The surface this binder covers on the CGGC domain-containing protein from Archaeoglobaceae consists of two loops rich in glycine and proline, along with the helices that follow them.

Target sequence: MVKALIICCEKIRDRVCIGCERCLTAARERLGNFEKFDKVDIVGILGCGGCPGFVIPRLKLYKKWIEGFDDFDVVFIGNCIKAATSMGGCPMNLDKLVETVKNFTNKEVIVGTHPW

Starting minibinder, 94 residues: GVREIRRLQRRFRRALEGDPDDEDTLLAIIRVANRLFRLLRRYATSVEVYEDSRGRYVMIFRNDDDDVEEFEVTVAFPSKLFGAGPETFRRFFQ

Modelled complex:
Amino acid sequence: MVKALIICCEKIRDRVCIGCERCLTAARERLGNFEKFDKVDIVGILGCGGCPGFVIPRLKLYKKWIEGFDDFDVVFIGNCIKAATSMGGCPMNLDKLVETVKNFTNKEVIVGTHPW
Amino acid sequence: GVREIRRLQRRFRRALEGDPDDEDTLLAIIRVANRLFRLLRRYATSVEVYEDSRGRYVMIFRNDDDDVEEFEVTVAFPSKLFGAGPETFRRFFQ
Repeated sequence: MVKALIICCEKIRDRVCIGCERCLTAARERLGNFEKFDKVDIVGILGCGGCPGFVIPRLKLYKKWIEGFDDFDVVFIGNCIKAATSMGGCPMNLDKLVETVKNFTNKEVIVGTHPW
Repeated sequence: GVREIRRLQRRFRRALEGDPDDEDTLLAIIRVANRLFRLLRRYATSVEVYEDSRGRYVMIFRNDDDDVEEFEVTVAFPSKLFGAGPETFRRFFQ
């Protein structure tokens, strides 16, 4: 079993992608980038921190709030962020985001979630 | 307006001077940054962005529009707080 943290776009969440349903479904059914894991336990879906993105303070808060529980094993960058950066509207650079999250968490970072 | 932008600028600077691992400090950073940058995106006509030798992003926002009150506001913060580089900020504020 792997404990997954998902980072999502705050502007798309509950406006286009309601309830993060696609990520939750893909993780539950082990579809898309979740296929390689036996079982995925999503421990949180964390907003990007708003534009232009303050992900590290949010990660620090999340780690403080789960202190005393098992930490997460892997971080997924949601399709919403991937789409927003590629089609405009989101100023983040995906490569820089991945590097920053990996350096802070020392965890594997996977870009993309569900296959659709 | 400009008065609120300068108020948020001061609050952001104060939050960044706090304990970077304190919950209230982290919440203030997130909350103030979101409000500040939303207003700057709405009102600034140009931004100059660079990373200084101390590893901080320095952003200089200006409004040079003859129809509104002119301003120049500088915002600086550690680059490690973002998943973005200077070019990302320039695009965000274009």

All structures and binding outcomes here are computed, and none has been measured. Each round tests one substitution in the binder against the reference, the best design so far, and only improvements are carried forward.

We would expect p.Pro20Trp to bind about as tightly as the reference, here the starting design. This loop position hydrogen-bonds to target Lys60 through its backbone, which tryptophan also does, so the side chain seems to matter little.

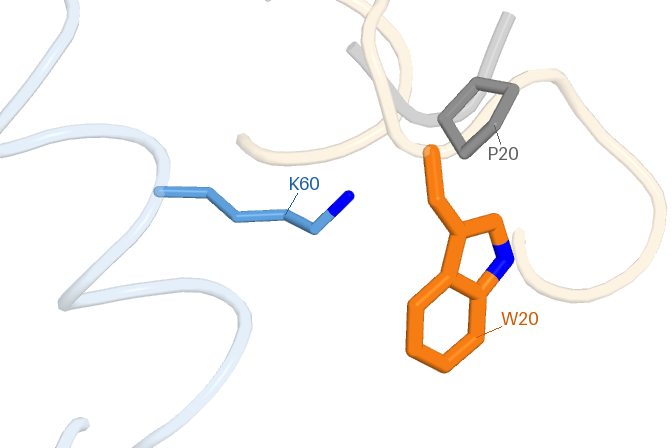
The p.Pro20Trp site beside target Lys60, with the old side chain gray, the new one orange and target residues blue. Only one of the repeated predictions is pictured each time, with dashes for its possible hydrogen bonds; only those that persist from model to model count as bonds in the text.

With p.Phe82Gly, the predicted interaction is stronger, and this becomes the reference. The loop gives up a ring contact with target Phe54 and gains a backbone hydrogen bond to target Thr100. Binder Phe77 now meets that phenylalanine, while binder Asn34 adds a bond to the backbone of target Cys51. Glycine's flexibility may let the loop settle closer.

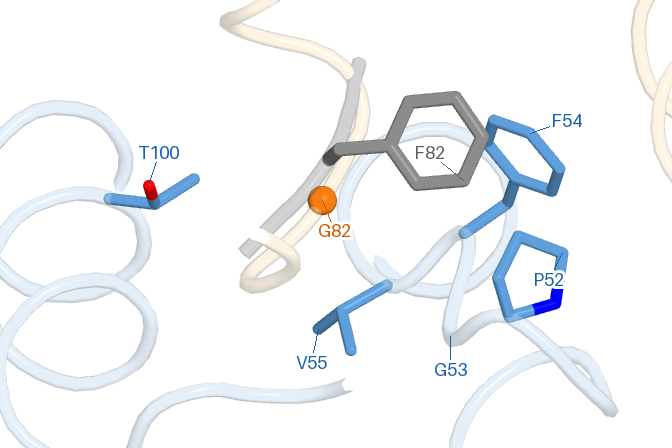
The p.Phe82Gly site with target Pro52, Phe54 and Thr100.

The p.Phe92Tyr variant engages the target far more strongly in the model and is carried forward. Either ring, on the third helix, lies against target Gly89, Cys90 and Pro91, so the local contacts do not explain the gain. New hydrogen bonds to target Lys96, from binder Tyr57 and the backbone of binder Ser79, may contribute.

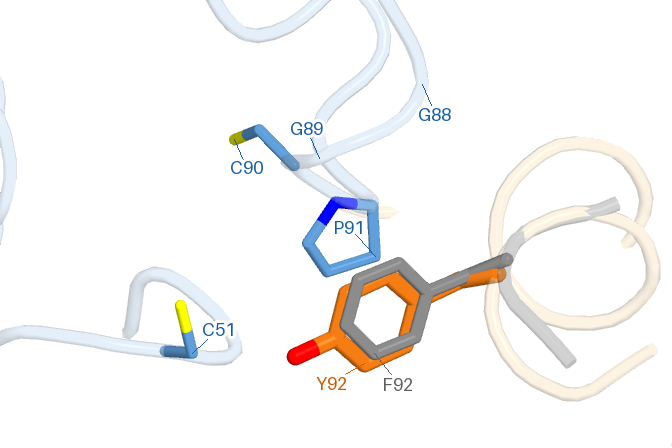
The p.Phe92Tyr site with target Gly89, Cys90 and Pro91.

Modelling p.Gly82Ala suggests far poorer binding. The backbone bond to target Thr100 disappears, as does the bond from binder Tyr57 to target Lys96, although neighbouring loop residues find new contacts. With both alanine and phenylalanine behind glycine, this loop probably prefers a conformation that side chains hinder.

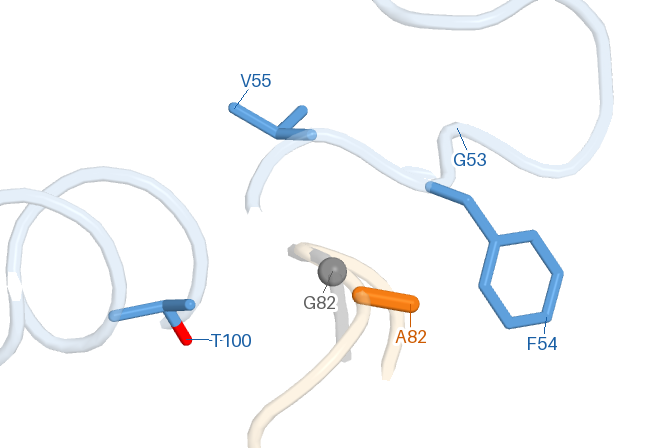
The p.Gly82Ala site with target Gly53 and Thr100.

The computed affinity of p.Tyr92Glu comes out far behind the reference. Glutamate only grazes the target stretch from Gly89 to Pro91, and binder Tyr57 and Ser79 lose their bonds to target Lys96. A small, charged carboxylate is presumably a poor replacement for a broad aromatic face.

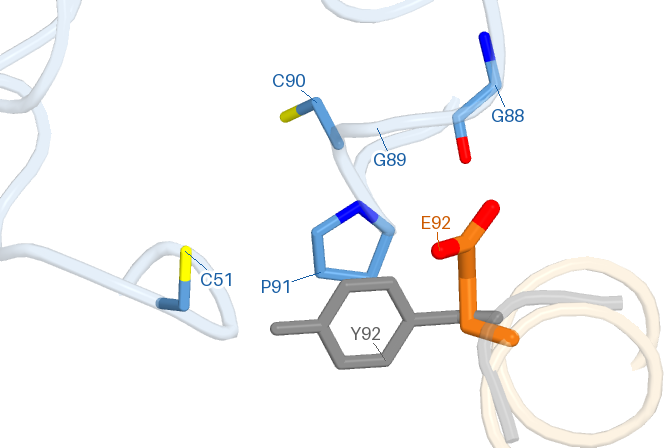
The p.Tyr92Glu site against target Gly89, Cys90 and Pro91.

In p.Lys80Arg, predicted recognition of the target is about equal to that of the reference. Both basic side chains merely brush target Ile56 and Thr100, so this loop position appears to have little at stake, and lysine stays.

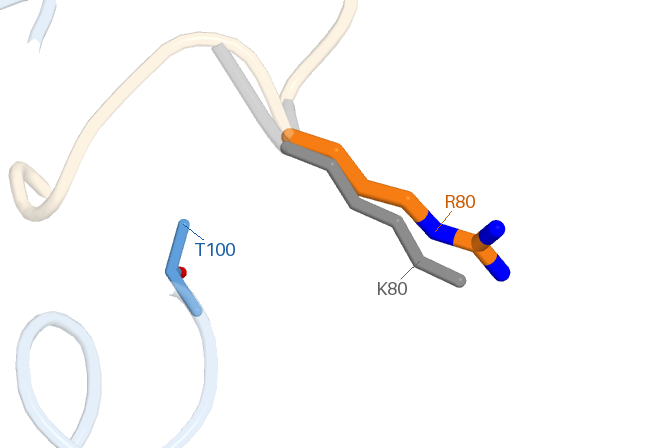
The p.Lys80Arg site near target Thr100.

One would expect p.Asn34Phe to bind far more weakly. From the second helix, asparagine hydrogen-bonds to the backbone of target Gly49 and Cys51 while resting against the intervening Gly50. Phenylalanine cannot make those bonds and hardly contacts the loop, likely leaving its polar backbone without a partner.

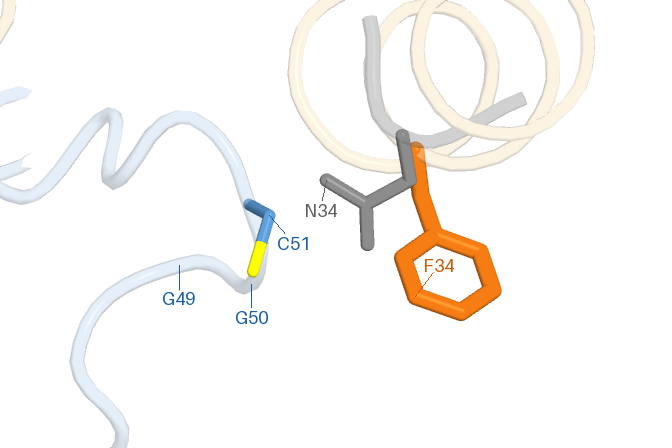
The p.Asn34Phe site with target Gly49, Gly50 and Cys51.

Relative to the reference, p.Leu26Phe makes the predicted interaction far weaker. Leucine, on the second helix, nestles among target Pro57, Lys60, Leu61 and Lys64. The variant cannot be placed reliably on the target, so crowding by the larger ring is plausible but remains a guess.

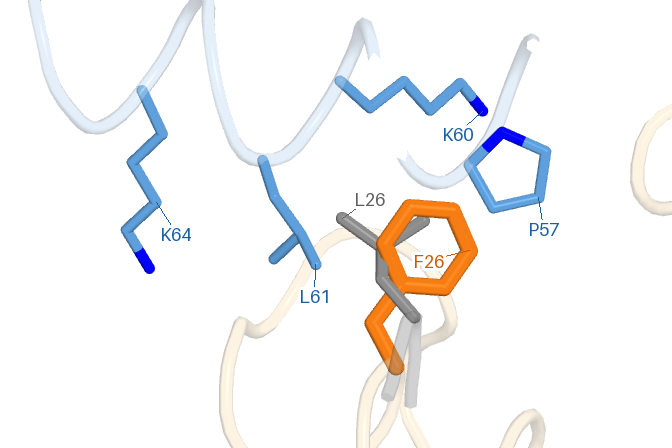
The p.Leu26Phe site among target Pro57, Lys60, Leu61 and Lys64.

The p.Arg41Ala variant is computed to engage the target about as strongly as the reference. This second-helix arginine only skims target Gly88 and Gly89, and alanine makes no lasting contact. The long side chain seems dispensable, though it stays in the design.

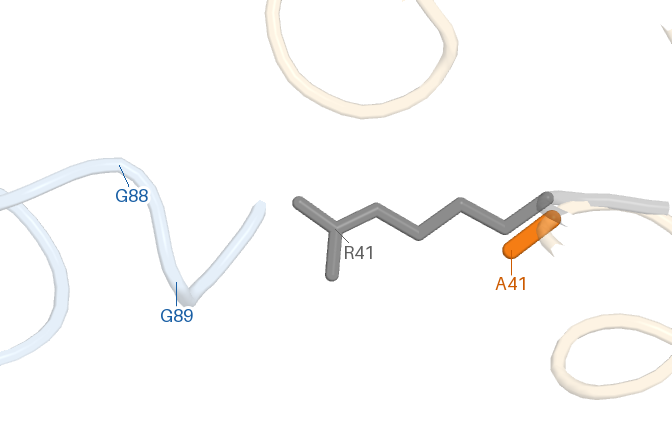
The p.Arg41Ala site near target Gly88 and Gly89.

The calculation for p.Tyr92Arg points to far poorer binding. Arginine has no stable hold on the target loop around Pro91, and the binder shifts, with its Phe12 leaving target Phe54. Since either charge does badly here, losing the ring is the likely common cause.

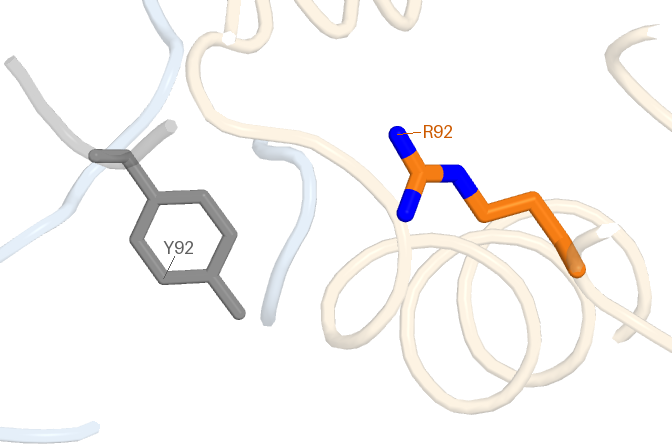
The p.Tyr92Arg site, with the old binder laid onto the new pose.

For p.Phe77Ile, predicted affinity falls far behind. The ring on the third strand reaches target Phe54, whereas isoleucine manages only a glancing contact with target Pro52. Binder Phe12 loses that phenylalanine too. Hydrophobicity alone seems insufficient without the ring's reach and shape.

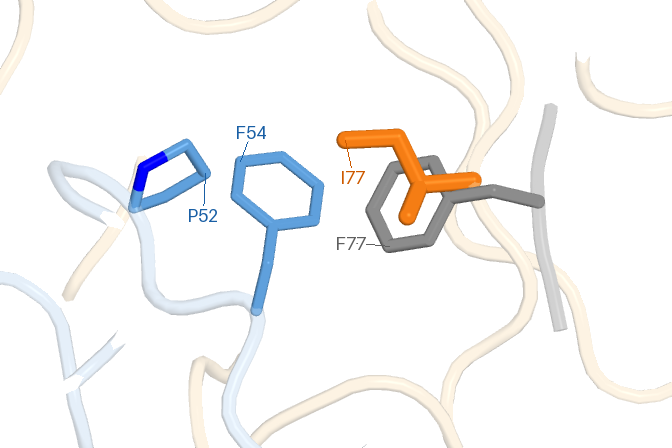
The p.Phe77Ile site with target Pro52 and Phe54.

In p.Asn34Gln, modelled recognition is far poorer than in the reference. Glutamine keeps the bond to the backbone of target Gly49 but loses the one to target Cys51 and the packing against target Gly50. The amide is the same, so the extra methylene probably puts it out of register.

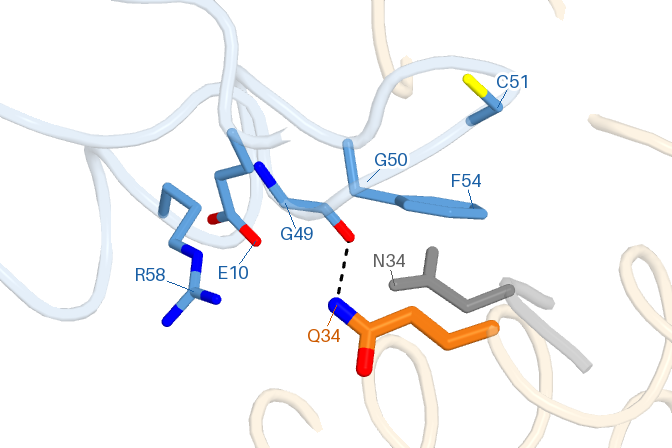
The p.Asn34Gln site beside target Gly49, Gly50 and Cys51.

We would expect p.Lys80Leu to bind about as tightly as the reference. Like lysine, leucine stays at the fringe of target Ile56 and Thr100, and it just grazes target Lys96. Together with the arginine result, this suggests that charge matters little here.

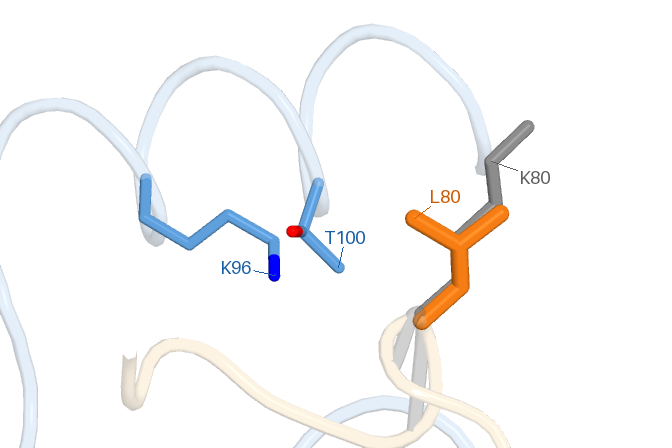
The p.Lys80Leu site near target Lys96 and Thr100.

With p.Gly83Ile, the computed interaction becomes far weaker. Isoleucine keeps the main-chain bond to target Asn93 and adds packing against target Met92, Lys96, Leu97 and Thr100. However, binder Leu81 loses its main-chain bonds to target Val55 and Ile56. Fitting the branched side chain apparently costs the loop more than the packing returns.

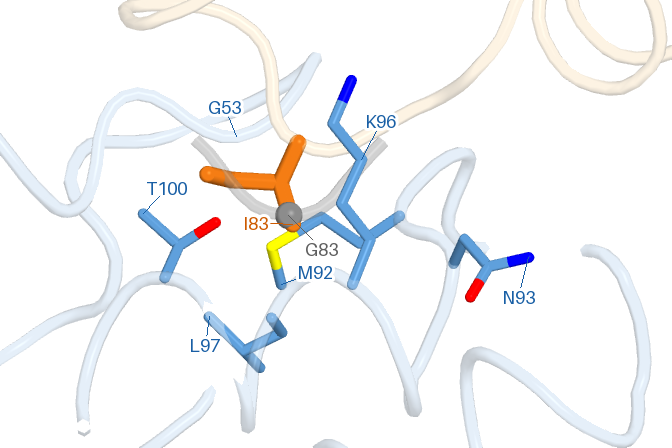
The p.Gly83Ile site among target Met92, Asn93, Lys96, Leu97 and Thr100.

The p.Phe77Thr variant engages the target far less strongly in the model. Small, polar threonine loses target Phe54 and finds no consistent partner, and the binder changes position. As with isoleucine, binder Phe12 also loses that contact, suggesting that the rings support one another.

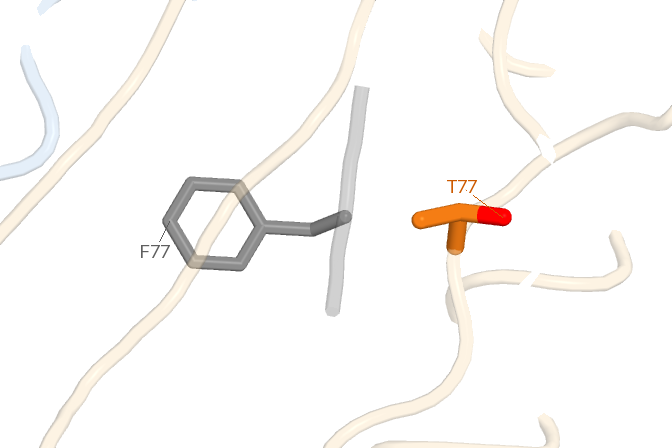
The p.Phe77Thr site, with the old binder superimposed on the new pose.

Modelling p.Ala84Tyr suggests poorer binding. This loop alanine sits against target Pro91 and bonds through its backbone to target Lys96. Tyrosine instead reaches target Pro52, Met92 and the Gly53 backbone, while binder Tyr57 and Ser79 also release the lysine. The new contacts seem not to repay the loss of that network.

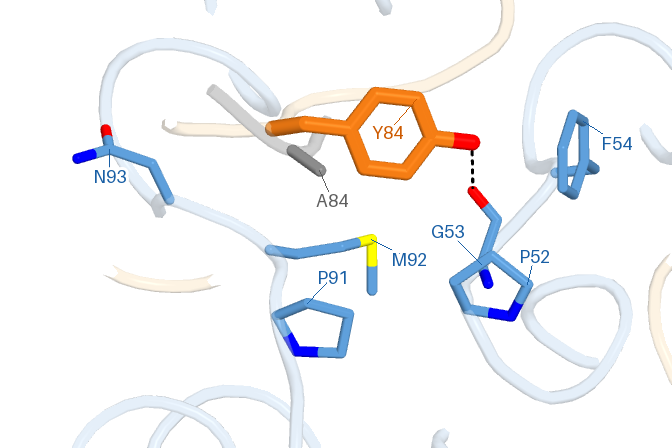
The p.Ala84Tyr site with target Pro52, Gly53, Pro91 and Met92.

The predicted affinity of p.Phe12Asn comes out far behind. The first-helix ring rests against target Phe54, while asparagine makes no persistent contact. Binder Leu81 also loses that phenylalanine, and although binder Ile29 and Ile30 now touch it, they apparently cannot compensate.

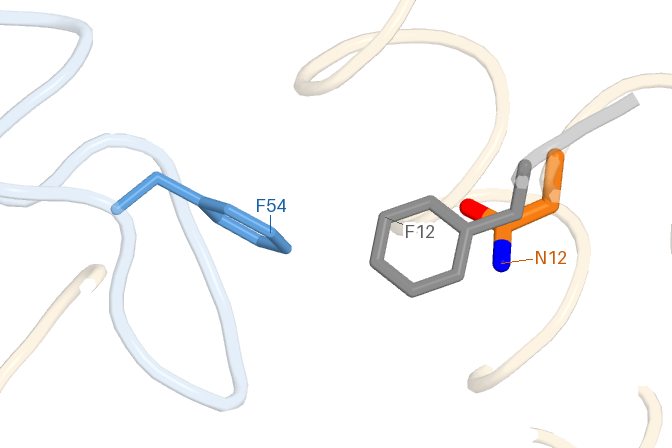
The p.Phe12Asn site with target Phe54.

In p.Gly85Thr, predicted recognition improves, and the variant becomes the reference. Glycine scarcely reaches target Pro91, whereas threonine lies against target Asn93 and Lys96, and binder Ile29 gains contact with target Pro57. This loop position seems to have room for a small side chain without disturbing its neighbours.

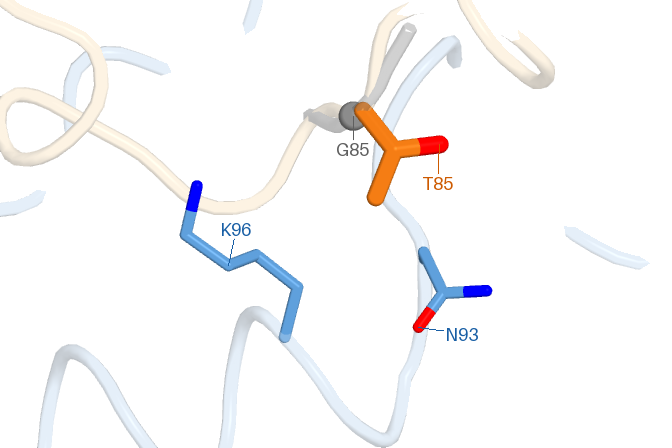
The p.Gly85Thr site with target Asn93 and Lys96.

One would expect p.Gly83Met to bind more weakly than this reference. Methionine keeps the main-chain bond to target Asn93, adds one to target Gly53, and contacts target Val55, Met92, Leu97 and Thr100. Yet binder Leu26, Ile29 and Arg41 lose contacts along the second helix. As with isoleucine, local bulk seems to unsettle the fit elsewhere.

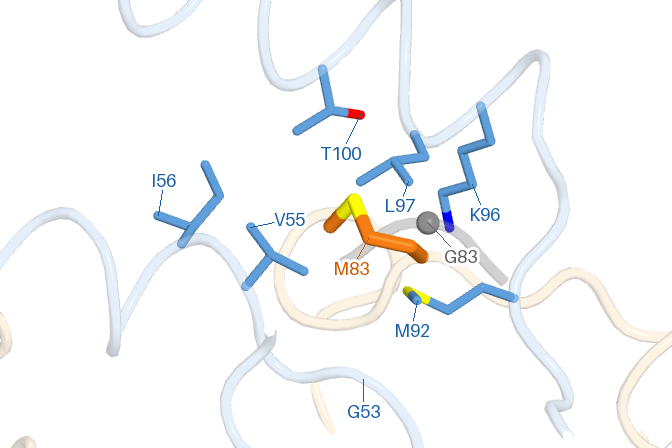
The p.Gly83Met site among target Gly53, Val55, Met92, Leu97 and Thr100.

The best design overall carries p.Phe82Gly, p.Gly85Thr and p.Phe92Tyr. It is predicted to bind far better than the start, with a confidently modelled interface.

Final sequence: GVREIRRLQRRFRRALEGDPDDEDTLLAIIRVANRLFRLLRRYATSVEVYEDSRGRYVMIFRNDDDDVEEFEVTVAFPSKLGGATPETFRRYFQ

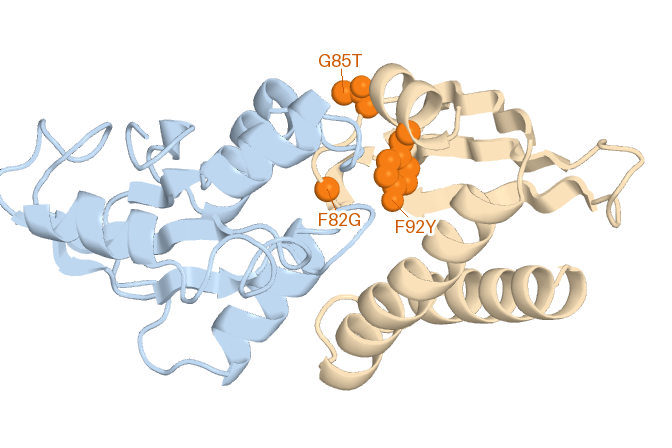
The final complex, with the target pale blue, the binder pale orange and side chains that differ from the start as orange spheres.

The predictions favor a binder that surrounds target Phe54 with aromatic rings at positions 12 and 77, and lays another, with tyrosine preferred to phenylalanine, from position 92 across the target loop at Pro91. Binder Asn34 offers the short amide that suits the backbone of target Gly49 and Cys51. Binder Leu26 fits the target helix around Leu61, flanked by contacts these rounds leave untested, including the salt bridge from binder Asp21 to target Lys60.

In the binder loop from Ser79 to Thr85, the models favor backbone hydrogen bonding and small residues: glycine at 82 and 83, alanine at 84 and threonine at 85. Binder positions 20, 41 and 80 tolerate the substitutions tried. What the predictions argue against is removing the rings at 12, 77 or 92, enlarging 26 or 34, and adding bulk at 82 to 84, even when it brings new contacts.